User: The target is a VapC toxin protein from a hydrothermal vent metagenome.

Target sequence: MNDVVMLDTNICSYIMRGASQSLKSHLMNARQDSLCISSIVLAEIEYGVAKSPKHQQAVNAFLKMVNIAEFDYSAAKHYGEIRHLLTAQGNIIGSNDLLIAAHSRSYGAVLVTNSMKKFARVPGLQLENWVEPKFIS

Starting nanobody, numbered sequentially: QVQLQESGGGLVQAGGSLRLSCVASGRSVDEAKNVWFRQAPGKERKFVAAIILLFTEYAESVKGRFTISRDNAKNTVHLQMNSLKPEDTAVYYCHSVELKKGPEYWGKGTQVTVSS

Predicted structure:
């Protein structure tokens, strides 16, 4: 199975801190999953390192374990479509979140986030929350 | 290419301790999920313990007795085995798996024998 899984910045932070038993379960059960982050998420992580250089070592270890996807032309096309739609509906989300959502949708990836309600506004975006236990209503 | 080499096995009396080491080359131990498995004679290879980043997991039969750890400076994964029982007798294998798609690697194994 070669499904692409993209992580948002908060999920990356949970992983680097060793937080969440649900995250532990997903990571321990991953065997050939392709974990990926957008270059937009990388930019947010690098800002965190610039503010607090003591985190560099943890970031280096984490980045060895994930693929980095460059925000490209296809992602930019999805961005334009999503931004127009959400603006027209009065449902805009934050600038970086919008870029991340567009990137994940352009890949057909599952976006892993704990901000489910925010990203659920984006049509055609596949979402999972690895931080809380799965409760299906 | 990645190579894994186990050491630290041997013969020990029940209640004793051993510390296994798995030295990696060709890959940093902090960039993979590192796992210990064991295989008793005539049985299937079974999970013992795993470490990834700051997360660890143990088989129920070894919780509280075994501790997995990682020494990044020496590129080594350890398994500290305390309160050993005869049923812990097995060949112990270290195993390295990338979360990025790539090959798995196995060590050659080290024998642990616990006498009653």
């Amino acid at each position: 199975m070669n499904d692409v899984v993209m992580l948002d910045t908060n999920i990356c932070s949970y992983i680097m801190r060793g937080a969440s038993q649900s995250l532990k379960s997903h990571l321990m059960n991953a065997r050939q999953d392709s974990l990926c982050i957008s270059s937009i998420v990388l930019a947010e992580i690098e800002y965190g390192v610039a503010k607090s250089p003591k985190h560099q070592q943890a970031v280096n270890a984490f980045l060895k374990m994930v693929n980095i996807a460059e925000f490209d032309y296809s992602a930019a096309k999805h961005y334009g479509e999503i931004r127009h739609l959400l603006t027209a509906q009065g449902n805009i989300i934050g600038s970086n979140d919008l870029l991340i959502a567009a990137h994940s949708r352009s890949y057909g990836a599952v976006l892993v986030t704990n901000s489910m309600k925010k990203f659920a506004r984006v049509p055609g975006l596949q979402l999972e929350n690895w931080v809380e236990p799965k409760f299906i209503s | 290419q990645v190579q894994l080499q186990e050491s630290g096995g041997g013969l020990v009396q029940a209640g004793g301790s051993l510390r296994l080491s798995c030295v990696a080359s060709g890959r940093s131990v902090d960039e993979a999920k590192n796992v210990w498995f064991r295989q008793a004679p005539g049985k299937e290879r079974k999970f013992v313990a795993a470490i990834i980043l700051l997360f660890t997991e143990y088989a129920e039969s070894v919780k509280g007795r075994f501790t997995i750890s990682r020494d990044n400076a020496k590129n080594t994964v350890h398994l500290q085995m305390n309160s050993l029982k005869p049923e812990d007798t097995a060949v112990y294998y270290c195993h390295s798996v990338e979360l990025k798609k790539g090959p798995e690697y196995w060590g050659k194994g080290t024998q642990v024998t616990v006498s009653s």

Every structure and effect here comes from comparing computed interfaces, and none is measured.

Would T56→I in CDR2 be expected to raise or lower binding?

Advisor: Raise it, most likely, so this design becomes the template. Either residue hydrogen-bonds to target K24 through its backbone, and binder K100 gains contact with target K64. These contacts don't clearly explain the gain.

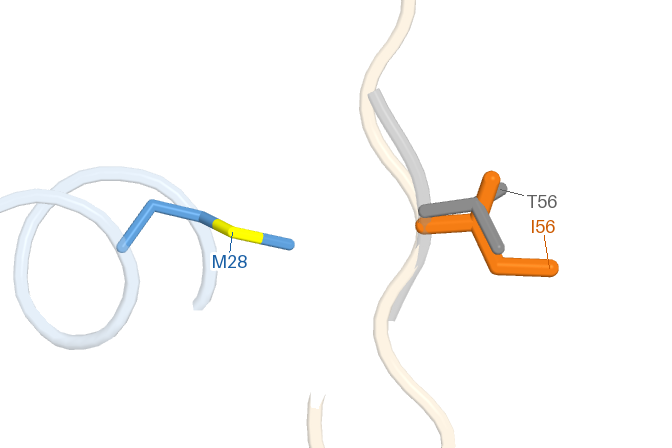
T56→I near target M28, with the old side chain gray, the new one orange and target residues blue. Only one of the repeated predictions is pictured each time, with dashes for its possible hydrogen bonds; the discussion ignores those that don't recur across predictions.

User: With L99→F in CDR3, would you call the result a stronger or weaker binder?

Advisor: Much stronger, by prediction, and it is the new template. Like leucine, phenylalanine rests against target M65 and shares a backbone hydrogen bond with target D33. The larger ring may fill the space beside the nonpolar methionine better.

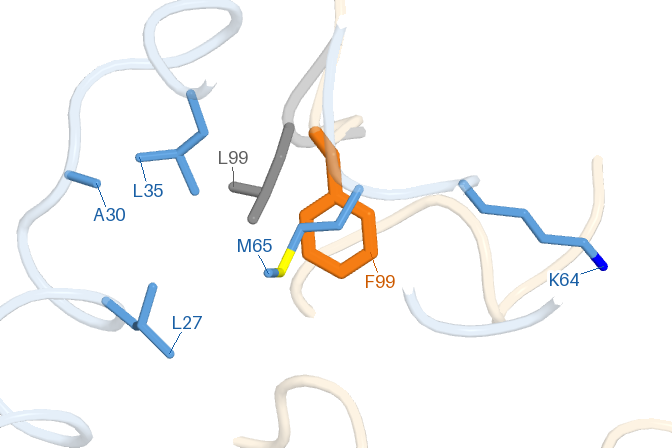
L99→F with target L27, A30, L35, K64 and M65.

User: Assess whether F55→M in CDR2 damages binding.

Advisor: It does; predicted binding suffers badly, so F55 stays. The ring touches target I15, G18, L23, K24 and L27. Methionine loses I15 and L23, and binder L54 leaves target G18. A slender, flexible chain probably can't cover this largely hydrophobic patch as a ring does.

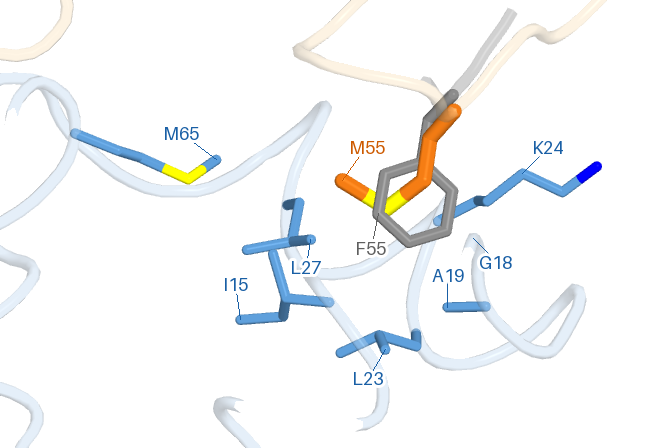
F55→M with target I15, G18, A19, L23, K24 and L27.

User: Suppose someone swaps in K100→M in CDR3. Is that an upgrade?

Advisor: No, a large predicted downgrade, and it is dropped. The lysine lies against target V66 and hydrogen-bonds to its backbone, while its own backbone bonds to target Q32. With methionine, the binder has no reliable placement. Losing the amine, which can donate hydrogen bonds to backbone carbonyls, is a plausible cause.

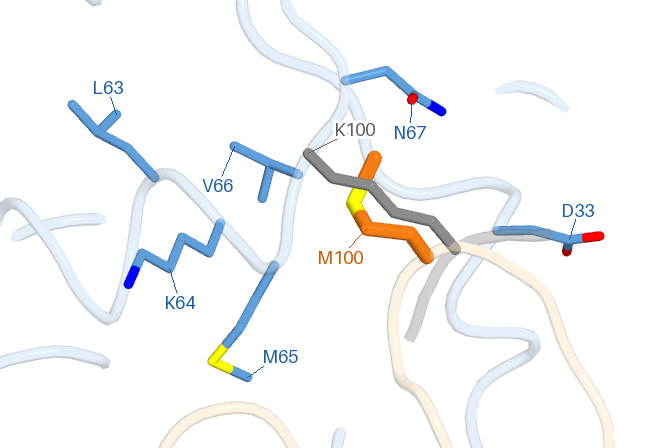
K100→M with target D33 and L63 through N67.

User: Relative to the template, should I52→L/L54→Y/K100→Y raise or lower binding?

Advisor: Lower it sharply, most likely, so the template stands. In CDR2, I52 touches target M28 and L54 touches target G18, but the mutant's position is too uncertain to describe new contacts. Losing K100 might suffice, though the mutations can't be separated.

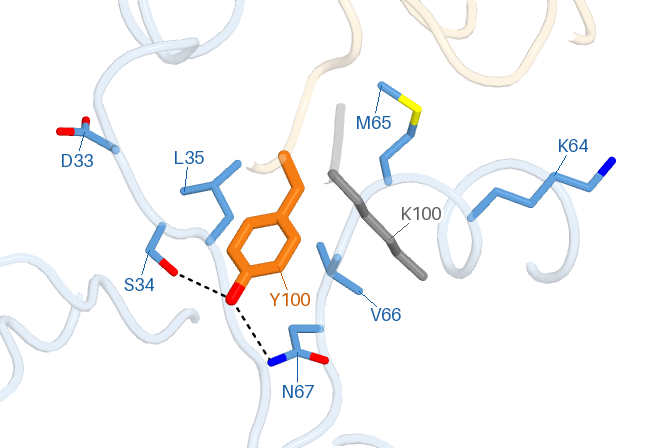
K100→Y with target D33, S34, L35 and K64 through N67.

User: Does A50→V/K100→G/G102→W make a stronger or weaker binder?

Advisor: Far weaker in the model, and it is set aside. In the template, A50 in CDR2 meets target M28, and the backbone of G102 in CDR3 bonds to target Q32. The mutant finds no dependable arrangement. Added bulk could interfere, but the lysine is also gone again.

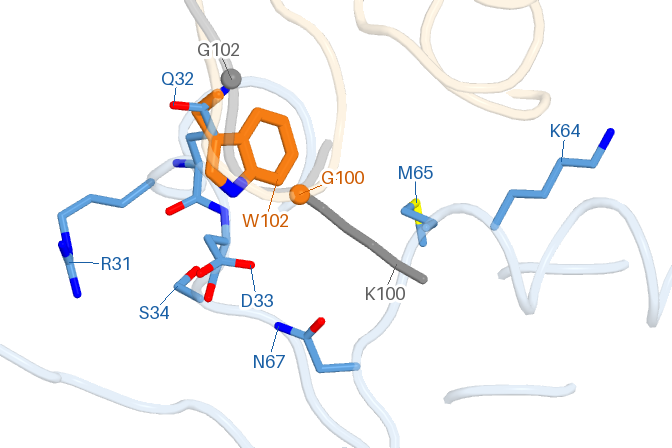
K100→G and G102→W laid onto the template's pose, with target R31 through S34, K64, M65 and N67.

User: Does I56→G damage binding?

Advisor: It doesn't; predicted binding is stable, and the template keeps I56. Glycine preserves the backbone hydrogen bond to target K24, which needs no side chain. Isoleucine's bulk therefore seems dispensable, leaving its earlier advantage over threonine unexplained.

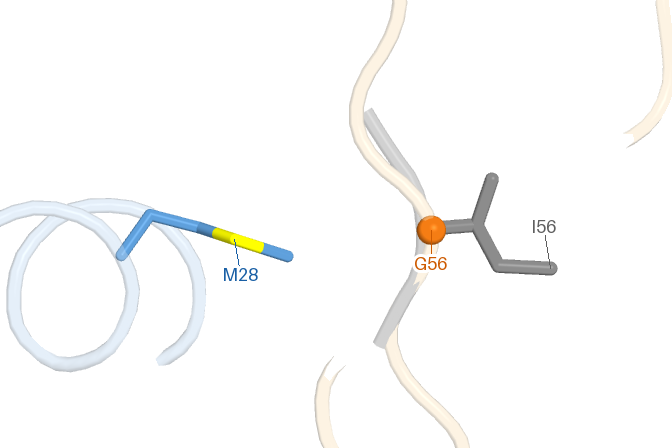
I56→G near target M28.

User: Would L53→F/F55→I/K101→R be an upgrade?

Advisor: No, a predicted downgrade, and it isn't kept. In CDR2, F53 adds target I15, M16 and F62 to leucine's contacts with A61 and M65. I55 gains target M28 but loses I15, G18 and L23. In CDR3, R101 trades side-by-side contact with target D33 for a backbone hydrogen bond. Binder E57 also loses its salt bridge to target K24. The losses may outweigh the gains, but no mutation is isolated.

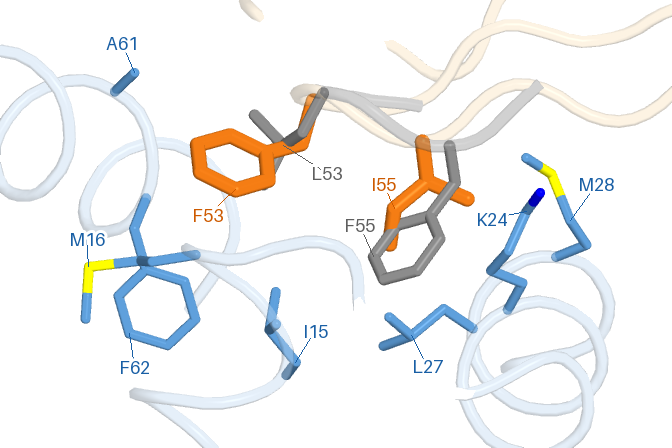
F55→I and L53→F with target I15, M16, K24, L27, M28, A61 and F62.

User: Is S28→P/I52→L/F99→L expected to raise or lower binding?

Advisor: Lower it greatly, most likely, so the template is unchanged. Binder position 28, in CDR1, makes no lasting contact either way. L52 adds target L27 and M65, while L99 shifts its backbone bonding from target D33 to L35 and M65. Binder D30 loses its salt bridge to target K64, and binder A50 and L54 lose their contacts. This suggests a shifted fit, with the ring's removal one possible contributor.

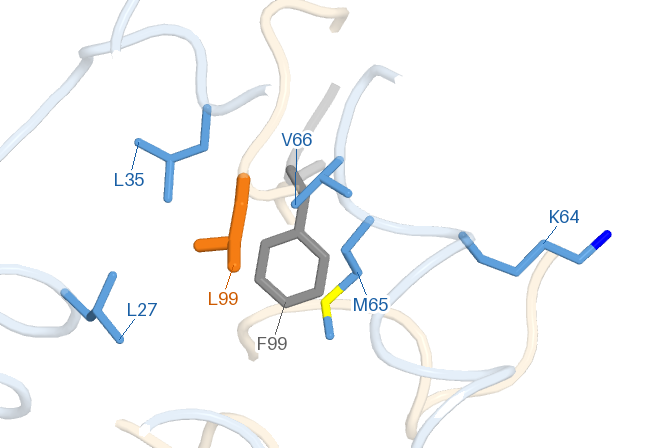
F99→L with target L27, L35, K64, M65 and V66.

User: With E31→D in CDR1, is the binder stronger or weaker?

Advisor: Neither; it is predicted to be comparable, and E31 stays. Glutamate leans on target K64, whereas the shorter aspartate only grazes it. That contact seems to matter little, perhaps because binder D30 supplies the salt bridge.

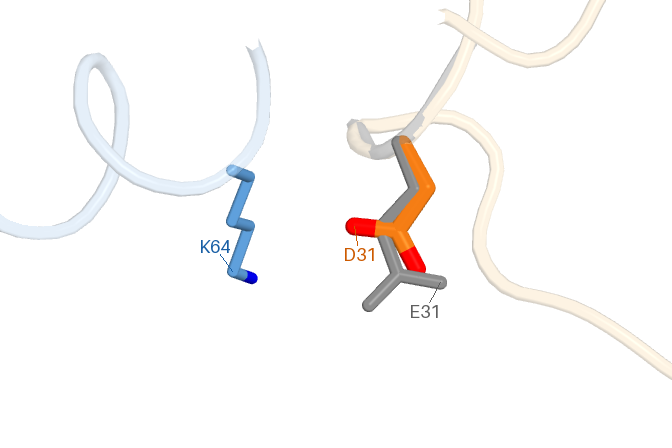
E31→D with target K64.

User: Assess whether D30→S/E31→I/I52→M harms binding.

Advisor: It does; modelled binding suffers heavily, and the design is discarded. Both acids beside target K64 disappear, the side chain against target M28 changes, and the binder can't be placed with confidence. Losing the charge pairing is plausible as a cause, but untested alone.

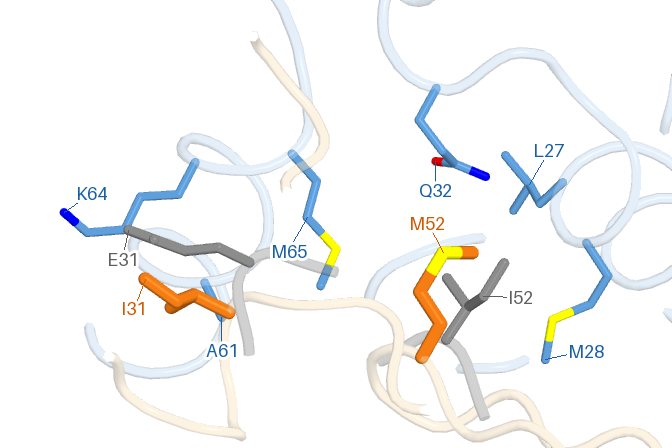
I52→M and E31→I with target L27, M28, Q32, A61, K64 and M65.

User: Suppose I52→D goes in. Is that an upgrade?

Advisor: No, a steep predicted downgrade, so I52 remains. Aspartate contacts target M65 instead of M28. Binder A50 also leaves M28, and binder L54 moves from target G18 to F62 and M65. Burying a charge among methionines is probably costly enough to displace the loop.

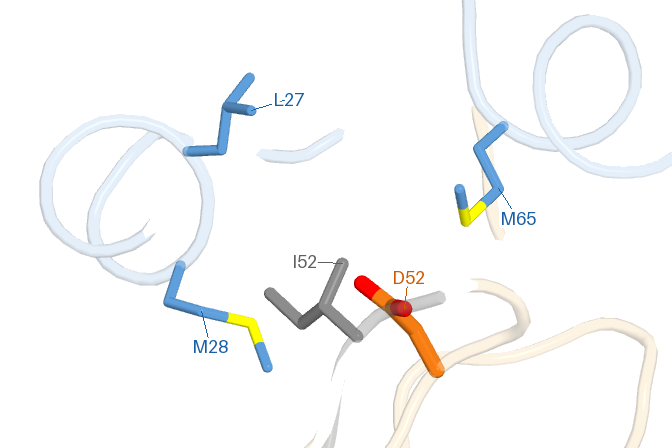
I52→D with target L27, M28 and M65.

User: Should E98→Q/G102→N/P103→E in CDR3 raise or lower binding?

Advisor: Raise it, most likely, and this becomes the template. Glycine 102 offers only a backbone bond to target Q32, whereas asparagine nestles against target R31, Q32 and D33 and bonds to Q32's backbone. Position 98 gives up its backbone bond to Q32 and just brushes it, while 103 has no steady contact before or after. Binder K33 gains contact with target M28, and binder K100 with target M65, though F99 loses its bond to target D33. An amide plausibly suits this polar loop, but the credit belongs to the set.

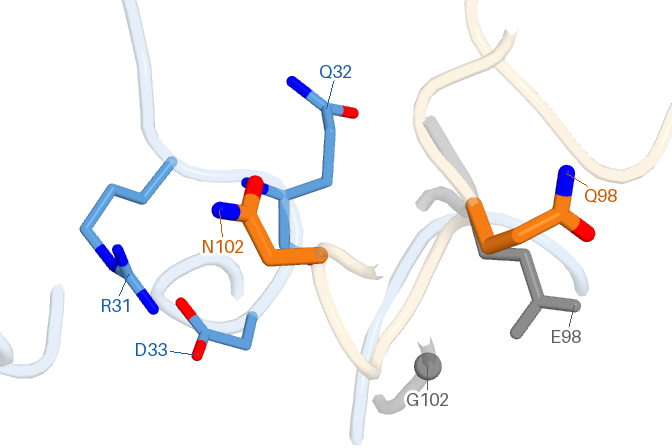
G102→N and E98→Q with target R31, Q32 and D33, the old binder laid onto the new pose.

User: Does E57→D in CDR2 give a stronger or weaker binder?

Advisor: Neither; the prediction is much as before, and E57 is retained. Aspartate keeps the salt bridge to target K24 and also rests against it. The flexible lysine can apparently reach either acid.

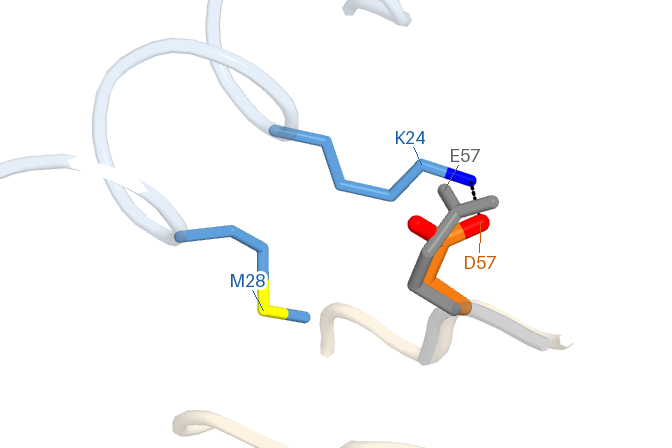
E57→D with target K24 and M28.

User: Does K101→N damage binding?

Advisor: It does; predicted binding suffers, so K101 stays. Lysine only skims target Q32 and D33, and asparagine only D33. Elsewhere, binder K33, I52 and F99 lose packing against target M28, M65 and K64, respectively. Positive charge near the acidic D33 may help, but the direct contacts explain little.

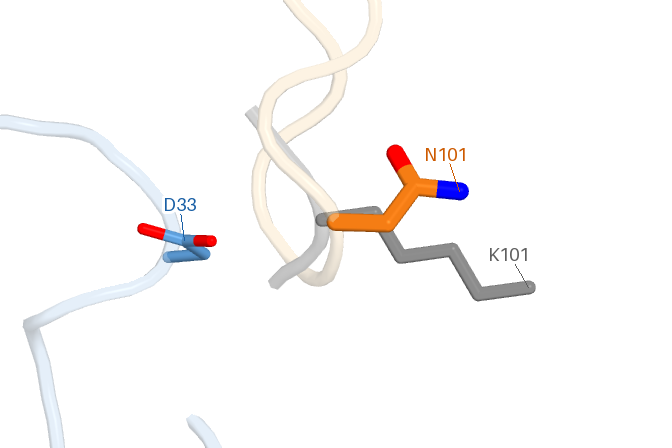
K101→N with target D33.

User: Would F99→L by itself be an upgrade now?

Advisor: No, a predicted downgrade, and F99 is kept. Leucine still touches target K64 and M65 and adds Q32, but binder K33, F55 and K100 lose packing against target M28, A19 and M65, respectively. The ring may help seat the surrounding interface.

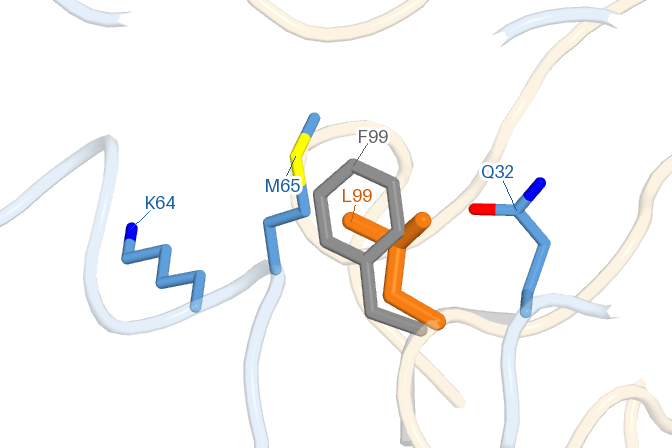
F99→L with target Q32, K64 and M65.

User: Is F55→R expected to raise or lower binding?

Advisor: Lower it severely, most likely, so the template holds. Phenylalanine spans target I15, G18, A19, L23, K24 and L27, while the arginine design has no trustworthy placement. A positive charge probably fits poorly among nonpolar residues and beside a lysine.

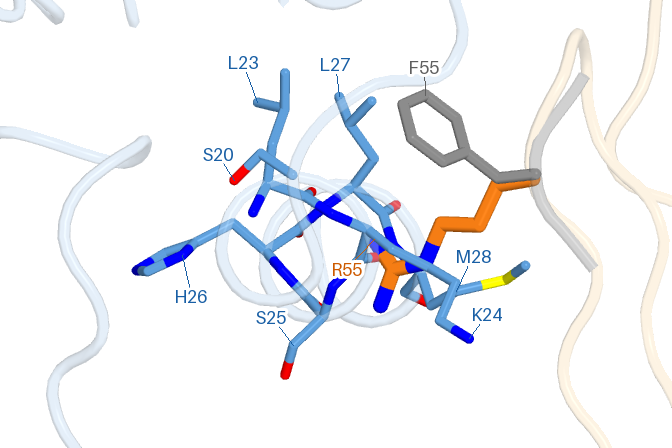
F55→R laid onto the template's pose, with target S20 and L23 through M28.

User: Which design is best overall, and what does this target want?

Advisor: The best carries T56→I/E98→Q/L99→F/G102→N/P103→E. It is predicted to bind far better than the start, with a confidently modelled interface.

Final sequence: QVQLQESGGGLVQAGGSLRLSCVASGRSVDEAKNVWFRQAPGKERKFVAAIILLFIEYAESVKGRFTISRDNAKNTVHLQMNSLKPEDTAVYYCHSVQFKKNEEYWGKGTQVTVSS

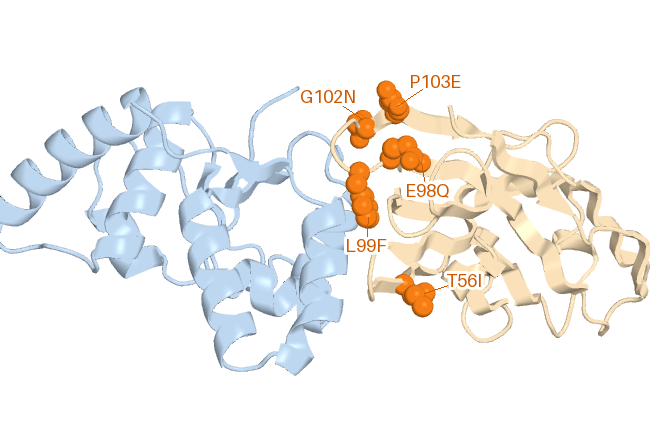
The whole final complex, with the target pale blue, the binder pale orange and side chains that differ from the start as orange spheres.

The predictions favor a hydrophobic center on the binder: F55 against target I15, L23 and L27, I52 against target M28 and M65, and phenylalanine over leucine at 99, beside M65.

Around it, they favor binder K100 bonding to the target backbone near L63 to N67, and lysine over asparagine at 101. Binder N102 fits against target R31 to D33, though it is tested only alongside Q98 and E103. Binder D30 and E57 pair with target K64 and K24, and are probably worth keeping acidic. Either acid serves at 31 or 57, and 56 tolerates glycine.

The predictions argue against putting charge at 52 or 55, giving up the rings at 55 and 99, or replacing K100.